Editing a nanobody against PilT

The target was the bacterial twitching motility protein PilT.

Target sequence: MILLDTHTWVWWLTHPEKVSLSAQQTIKQATKEGEVGISAISCWEVAMLVAKGRLGFSVDVEAWVEKALSLGEMKLLELTPQIAIRATRLPGDFHGDPADRFLISTAMTHGIVLVTKDEAIHKYPHCRSIW

Starting nanobody, numbered sequentially along the chain: QVQLQESGGGLVQPGGSLRLSCAASGSISSLSTVGWYRQDPGKGRELVALIQSVGTELYAGSVKGRFTISRDNAKNTVYLEMSSLKPEDTAVYYCNALRSGEGLSYREFWGQGTQVTVSS

Computed backbone of the complex, before any changes:
């Protein structure tokens, strides 16, 4: 199983050409196996971007999220108490925003690779990431 | 402005096959996804299948293995080959397309729909 960060998830659905060739190949293979995970925090991030006027859809954000999760039978990964608490206790130094910490915590808790372009996450040695 | 026109719907017996077509007024290569949704009376539209500009095919679990989506760029047409049809596949089938905008935005386009009826 792999985990997409929020930007990768949205790009895969709207601008798939902006996803690197390596990430595209990984997502395509995981899609065939039904092993693409999406964090509930990414649903929150999309909704926050819409609320702030930073992202606009022709449809309501709830309808967009429902459609986006149905594509490729993506698995919604819950933000459990364990994941939430571990996000405050990440080993080493990581100074990203709360959403990045939740995504890293989710990936580490499930033992899965995070697909992200974010260079700060790639430099973080305790989370496996690809781009 | 993208216009989508569906065709190929109709009445079919259970176990039968149909091919739906969606013709686009512009190049389908400029669209990030093209595909199909369906709607039962009194329900919302549900995803059936779509094909991405990068060639990836995405299917709803309820149709995987029975339906195949494909595209013909020369004809600006997307097809849905439906086989092993069941009464629960009865619905209005809508062609849908996304065209990417700036940032994370997109524009969505819908066809008028074509009726598929699988009679017992």

All structures were predicted, and each edit's effect was inferred from how a model rated the interface, not from measurement.

The first mutant had lysine in place of the nanobody's Ser53, in CDR2. Predicted binding was essentially unchanged. Serine had only grazed the target's Pro16 and Glu17, and lysine found no lasting partner, even with that acid nearby. The starting design remained the parent sequence.

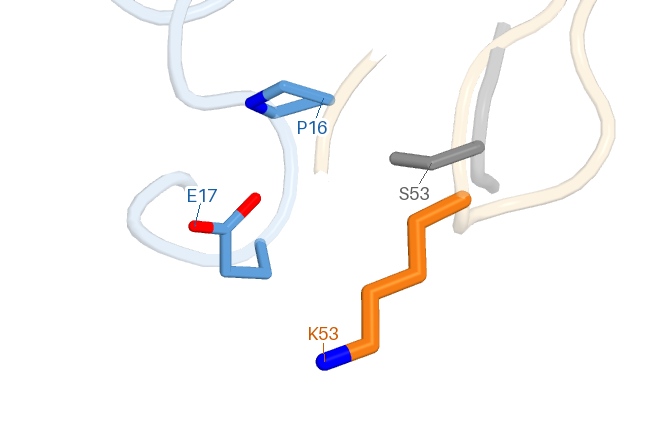
Lysine in place of Ser53 near the target's Pro16 and Glu17, with the old side chain gray, the new one orange and the target blue. Throughout, dashed lines are the polar contacts of just the one model drawn; a bond that most other predictions lack is treated as absent in the text.

Methionine in place of Gln52, together with glutamine in place of Tyr106, sent computed binding sharply down. Gln52 had rested on the target's Trp12 and hydrogen-bonded to its backbone, while Tyr106, in CDR3, lay against the target's Thr14 and Phe57. The model could not place this mutant reliably, and either edit could have been responsible.

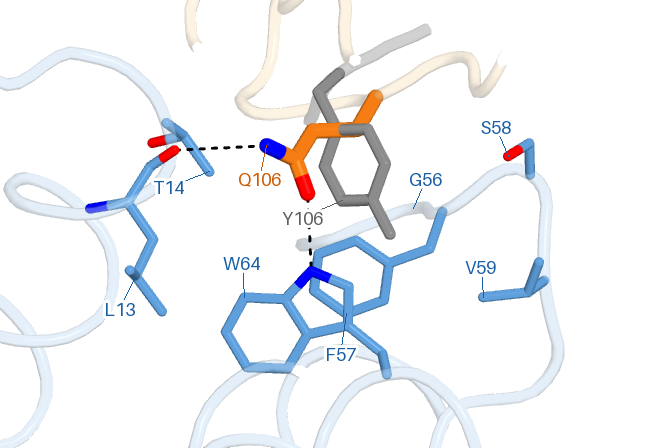
Glutamine in place of Tyr106, with target residues including Thr14, Gly56 and Phe57.

Leucine in place of Gly103 and valine in place of Leu104 were together predicted to impair binding severely. Gly103 had skimmed the target's His15 and Lys18, and Leu104 had nestled against its His7, Trp11 and Leu55. No dependable complex emerged. Valine may have been too short for that patch, or the loop may have needed glycine's flexibility.

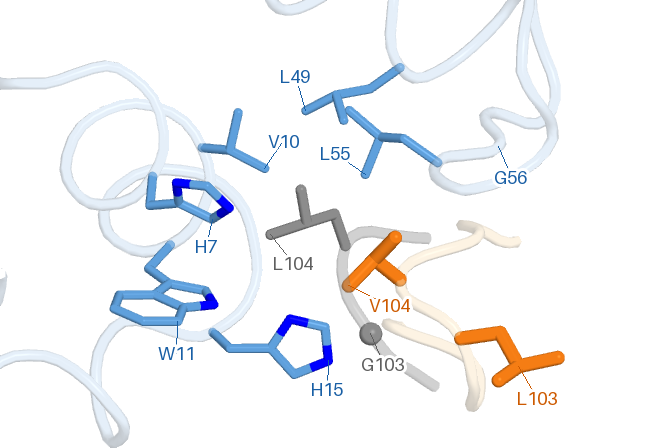
Leucine in place of Gly103 and valine in place of Leu104, near the target's His7, Trp11, His15 and Leu55.

With tryptophan in place of Glu108, in CDR3, predicted binding was much weaker. The glutamate had only brushed the target's Ser58, and the mutant's position was uncertain, so the contacts did not explain a loss this large.

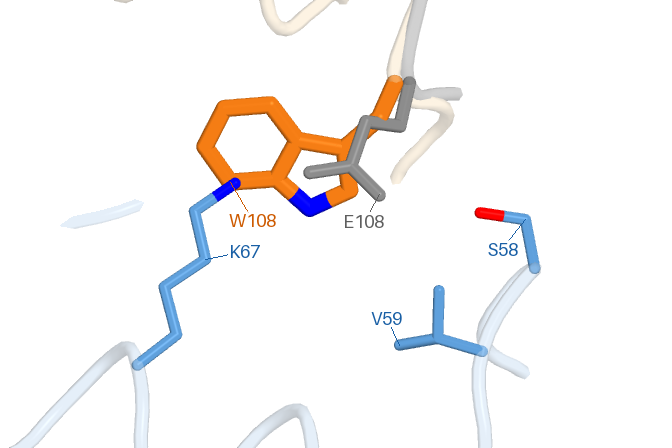
Tryptophan in place of Glu108, overlaid on the parent's pose, near the target's Ser58, Val59 and Lys67.

Tryptophan in place of Gln52 was expected to hurt binding. The model found no convincing arrangement. The large ring could not reproduce glutamine's reach and shape, and was perhaps too bulky beside the target's Trp12.

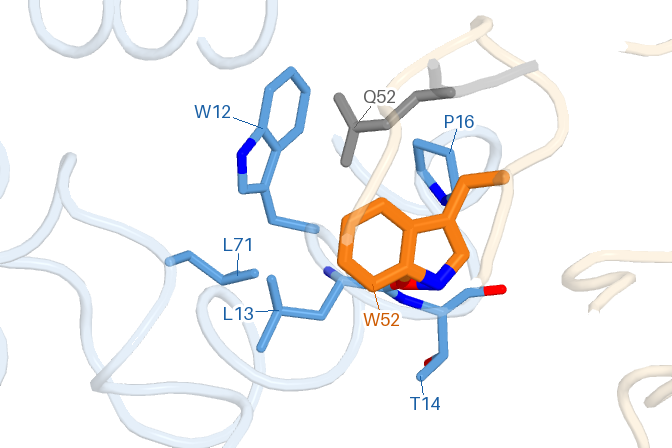
Tryptophan in place of Gln52, near the target's Trp12, Leu13 and Pro16.

The next mutant combined leucine in place of Gln52, serine in place of Glu57 and threonine in place of Ser105. Computed binding went up. Leu52 gave up the hydrogen bond but lay against both Trp12 and Pro16 of the target, nonpolar surfaces that suit an aliphatic side chain. Position 57 had no stable contact before or after. The backbone of Thr105 hydrogen-bonded to the target's His15, which serine had only grazed. No single edit could be credited, and all three entered the parent sequence.

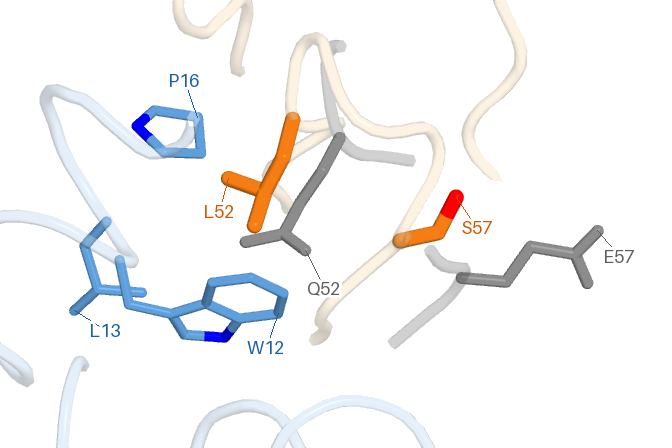
Leucine in place of Gln52 and serine in place of Glu57, with the target's Trp12, Leu13 and Pro16.

Glycine in place of Leu58, with phenylalanine in place of Tyr106, made predicted binding far weaker. In the parent sequence, Leu58 of CDR2 touched the target's Leu71, while Tyr106 lay on the target's Thr14 and His15 and hydrogen-bonded to the backbone of its Gly56. The edits removed both a hydrophobic side chain and a hydroxyl, and left no trustworthy complex to show which mattered.

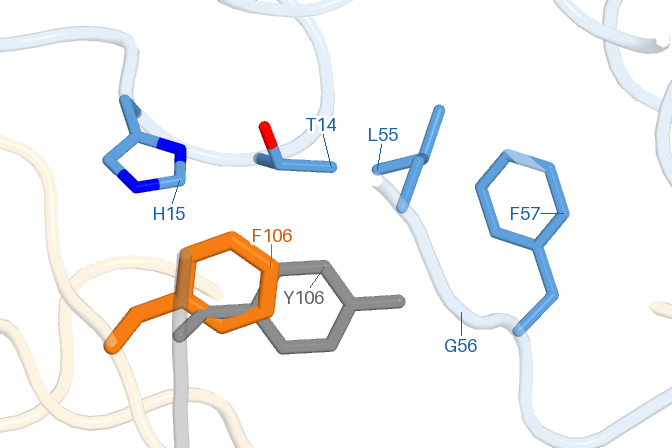
Phenylalanine in place of Tyr106, overlaid on the parent's pose, near the target's Thr14, His15 and Gly56.

Lysine in place of Thr56, again with phenylalanine in place of Tyr106, was expected to hurt badly. Thr56 had sat against the target's Trp12, where a long, charged side chain might fit poorly. This mutant could not be placed with certainty either. The shared phenylalanine cast suspicion on the missing hydroxyl, but it was never tested alone.

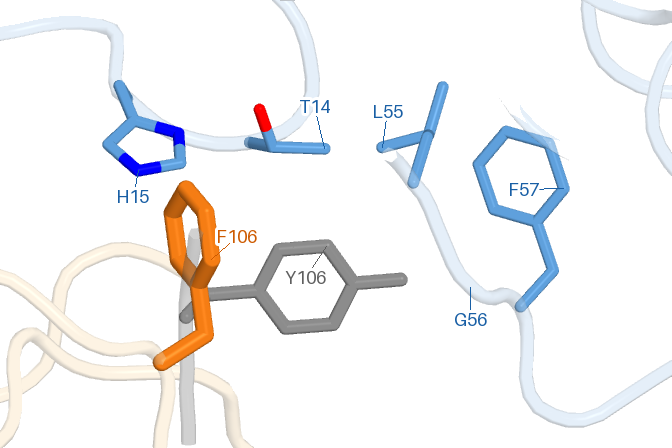
Phenylalanine in place of Tyr106 in this mutant, laid onto the parent's pose, beside the target's Thr14, His15 and Phe57.

Threonine in place of Tyr106, on its own, drove computed binding far down. It still touched the target's His15 but lost Thr14 and the bond to Gly56, and the nanobody's Val54 slipped off the target's Gln24. A hydroxyl on a short side chain apparently could not replace the reach and broad face of tyrosine.

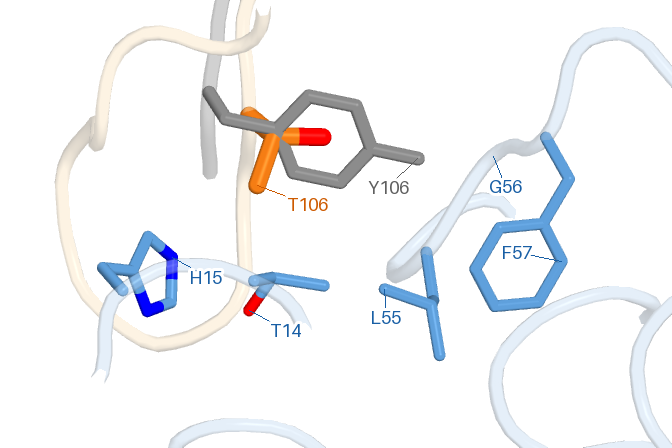
Threonine in place of Tyr106, near the target's Thr14, His15 and Gly56.

Glutamine in place of Gly101, along with serine in place of Thr105, was predicted to improve binding. The backbone at 101 had hydrogen-bonded to the target's Lys18 and now bonded to its His15, while position 105 kept its own backbone bond to His15. The framework's Tyr37 gained contact with the target's Lys67, and Tyr106 lost its bond to Gly56, so that particular bond seemed dispensable. The pair may have helped by reseating CDR3. Both were carried forward, returning position 105 to its original serine.

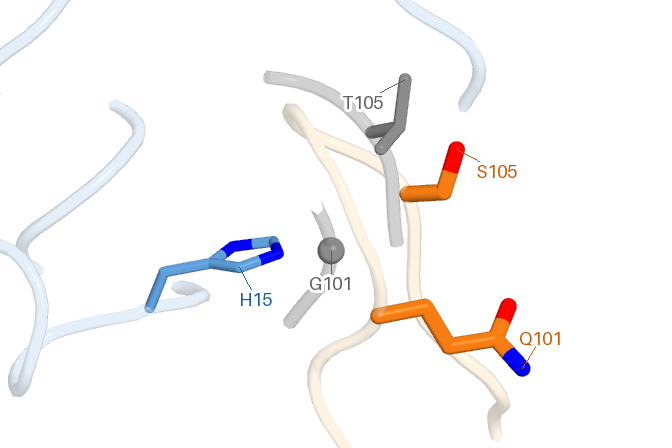
Glutamine in place of Gly101 and serine in place of Thr105, beside the target's His15.

Predicted binding was weaker with isoleucine in place of Val54. Valine had fitted among the target's Trp12, Pro16, Gln24 and Lys28, with its backbone hydrogen-bonded to Lys28. Isoleucine kept the first three but lost Lys28 entirely, suggesting that the extra carbon nudged CDR2 out of a snug site.

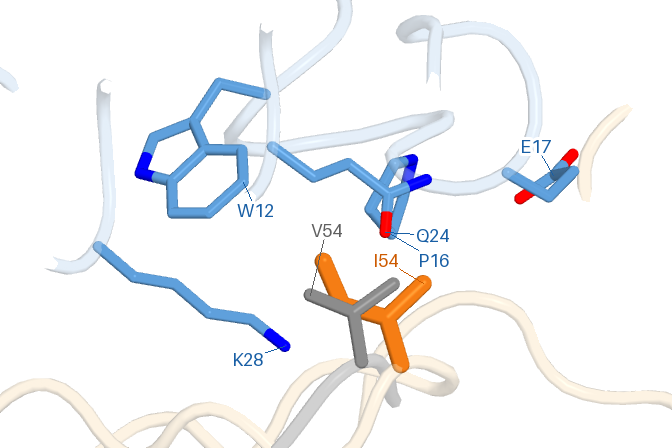
Isoleucine in place of Val54, among the target's Trp12, Pro16, Gln24 and Lys28.

Glycine in place of Ser57 plus tryptophan in place of Tyr59 lowered computed binding greatly. Ser57 had lightly touched the target's Thr31 and Glu73, and the backbone of Tyr59 had hydrogen-bonded to its Gly72 and Glu73. The mutant had no reliable placement. Added flexibility or a larger ring might have disturbed that backbone pairing.

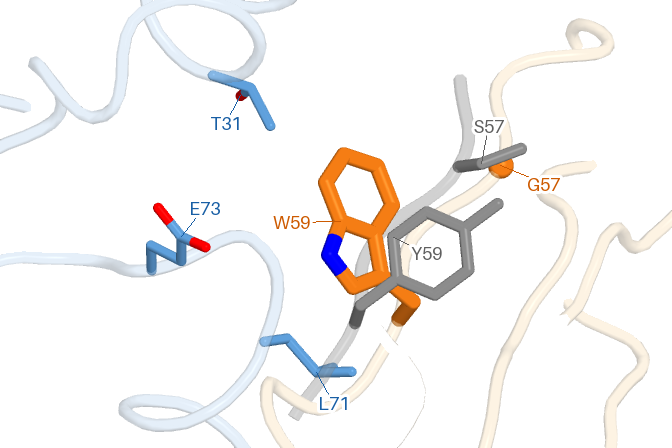
Glycine in place of Ser57 and tryptophan in place of Tyr59, near the target's Thr31, Leu71 and Glu73.

Threonine in place of Ser32, in CDR1, was predicted to impair binding heavily. Both residues hydrogen-bonded to the backbone of the target's Thr14, but the surroundings shifted. The nanobody's Thr33 and Leu52 picked up the target's Leu13, and its Leu50 reached Leu71. Meanwhile Leu52, Gln101 and Leu104 lost the target's Pro16, His15 and Leu55, respectively. The added methyl probably pushed the loops into a poorer fit.

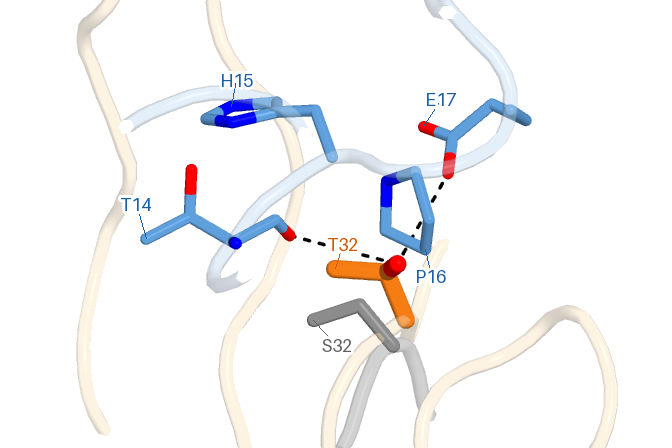
Threonine in place of Ser32, near the target's Thr14, His15 and Pro16.

Valine in place of Leu52 left predicted binding much weaker. Leucine had spanned the target's Trp12 and Pro16, whereas the valine mutant had no well-defined position. Given the results with glutamine and tryptophan, this site seemed to need medium length, and hydrophobicity alone was not enough.

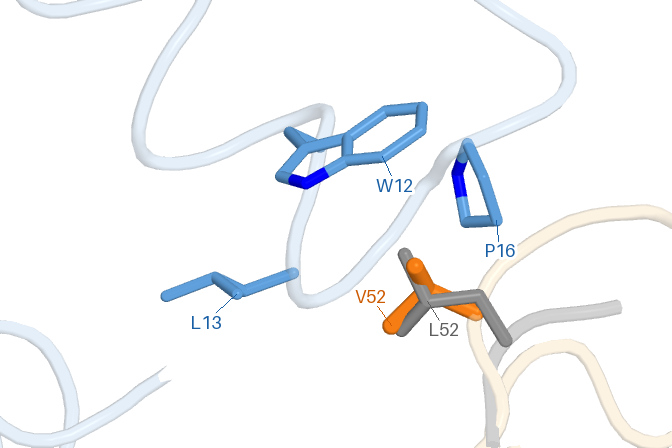
Valine in place of Leu52, near the target's Trp12, Leu13 and Pro16.

With phenylalanine in place of Leu104, computed binding went up. The ring touched the same target residues as leucine, namely His7, Val10, Trp11 and Leu55. It plausibly filled this largely hydrophobic, partly aromatic patch more completely, and the edit was kept.

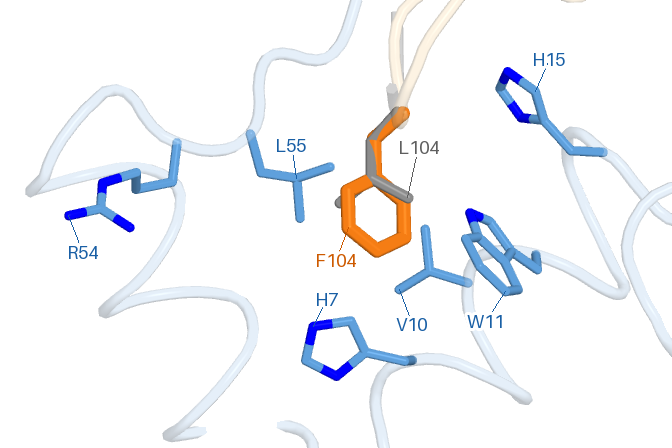
Phenylalanine in place of Leu104, among the target's His7, Val10, Trp11 and Leu55.

That mutant was the best overall, with a confidently modelled interface and far stronger predicted binding than the start. It retained Leu52, Ser57, Gln101 and Phe104.

Final nanobody: QVQLQESGGGLVQPGGSLRLSCAASGSISSLSTVGWYRQDPGKGRELVALILSVGTSLYAGSVKGRFTISRDNAKNTVYLEMSSLKPEDTAVYYCNALRSQEGFSYREFWGQGTQVTVSS

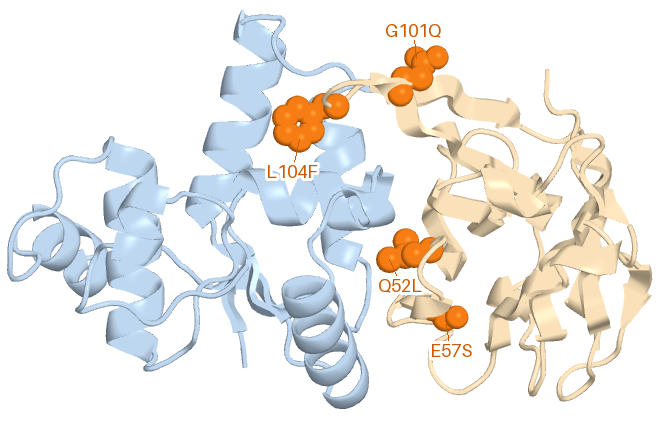
The final complex, with the target pale blue, the nanobody pale orange and the side chains that differ from the start as orange spheres.

The predictions favored a closely fitted binder. In CDR3, that meant an aromatic ring at 104 against the target's Trp11 and Leu55, tyrosine at 106 over its Thr14, His15 and Phe57, and backbone hydrogen bonds from 101 and 105 to its His15. In CDR2, the best design had leucine at 52, valine at 54 and threonine at 56 around the target's Trp12, with Leu58 on the target's Leu71 and the backbone of Tyr59 paired with its Gly72. CDR1 did best with a small serine at 32, bonded to the target's Thr14. The predictions argued against extra bulk at 32 and 54, valine or tryptophan at 52, a short side chain at 106 and tryptophan at 108.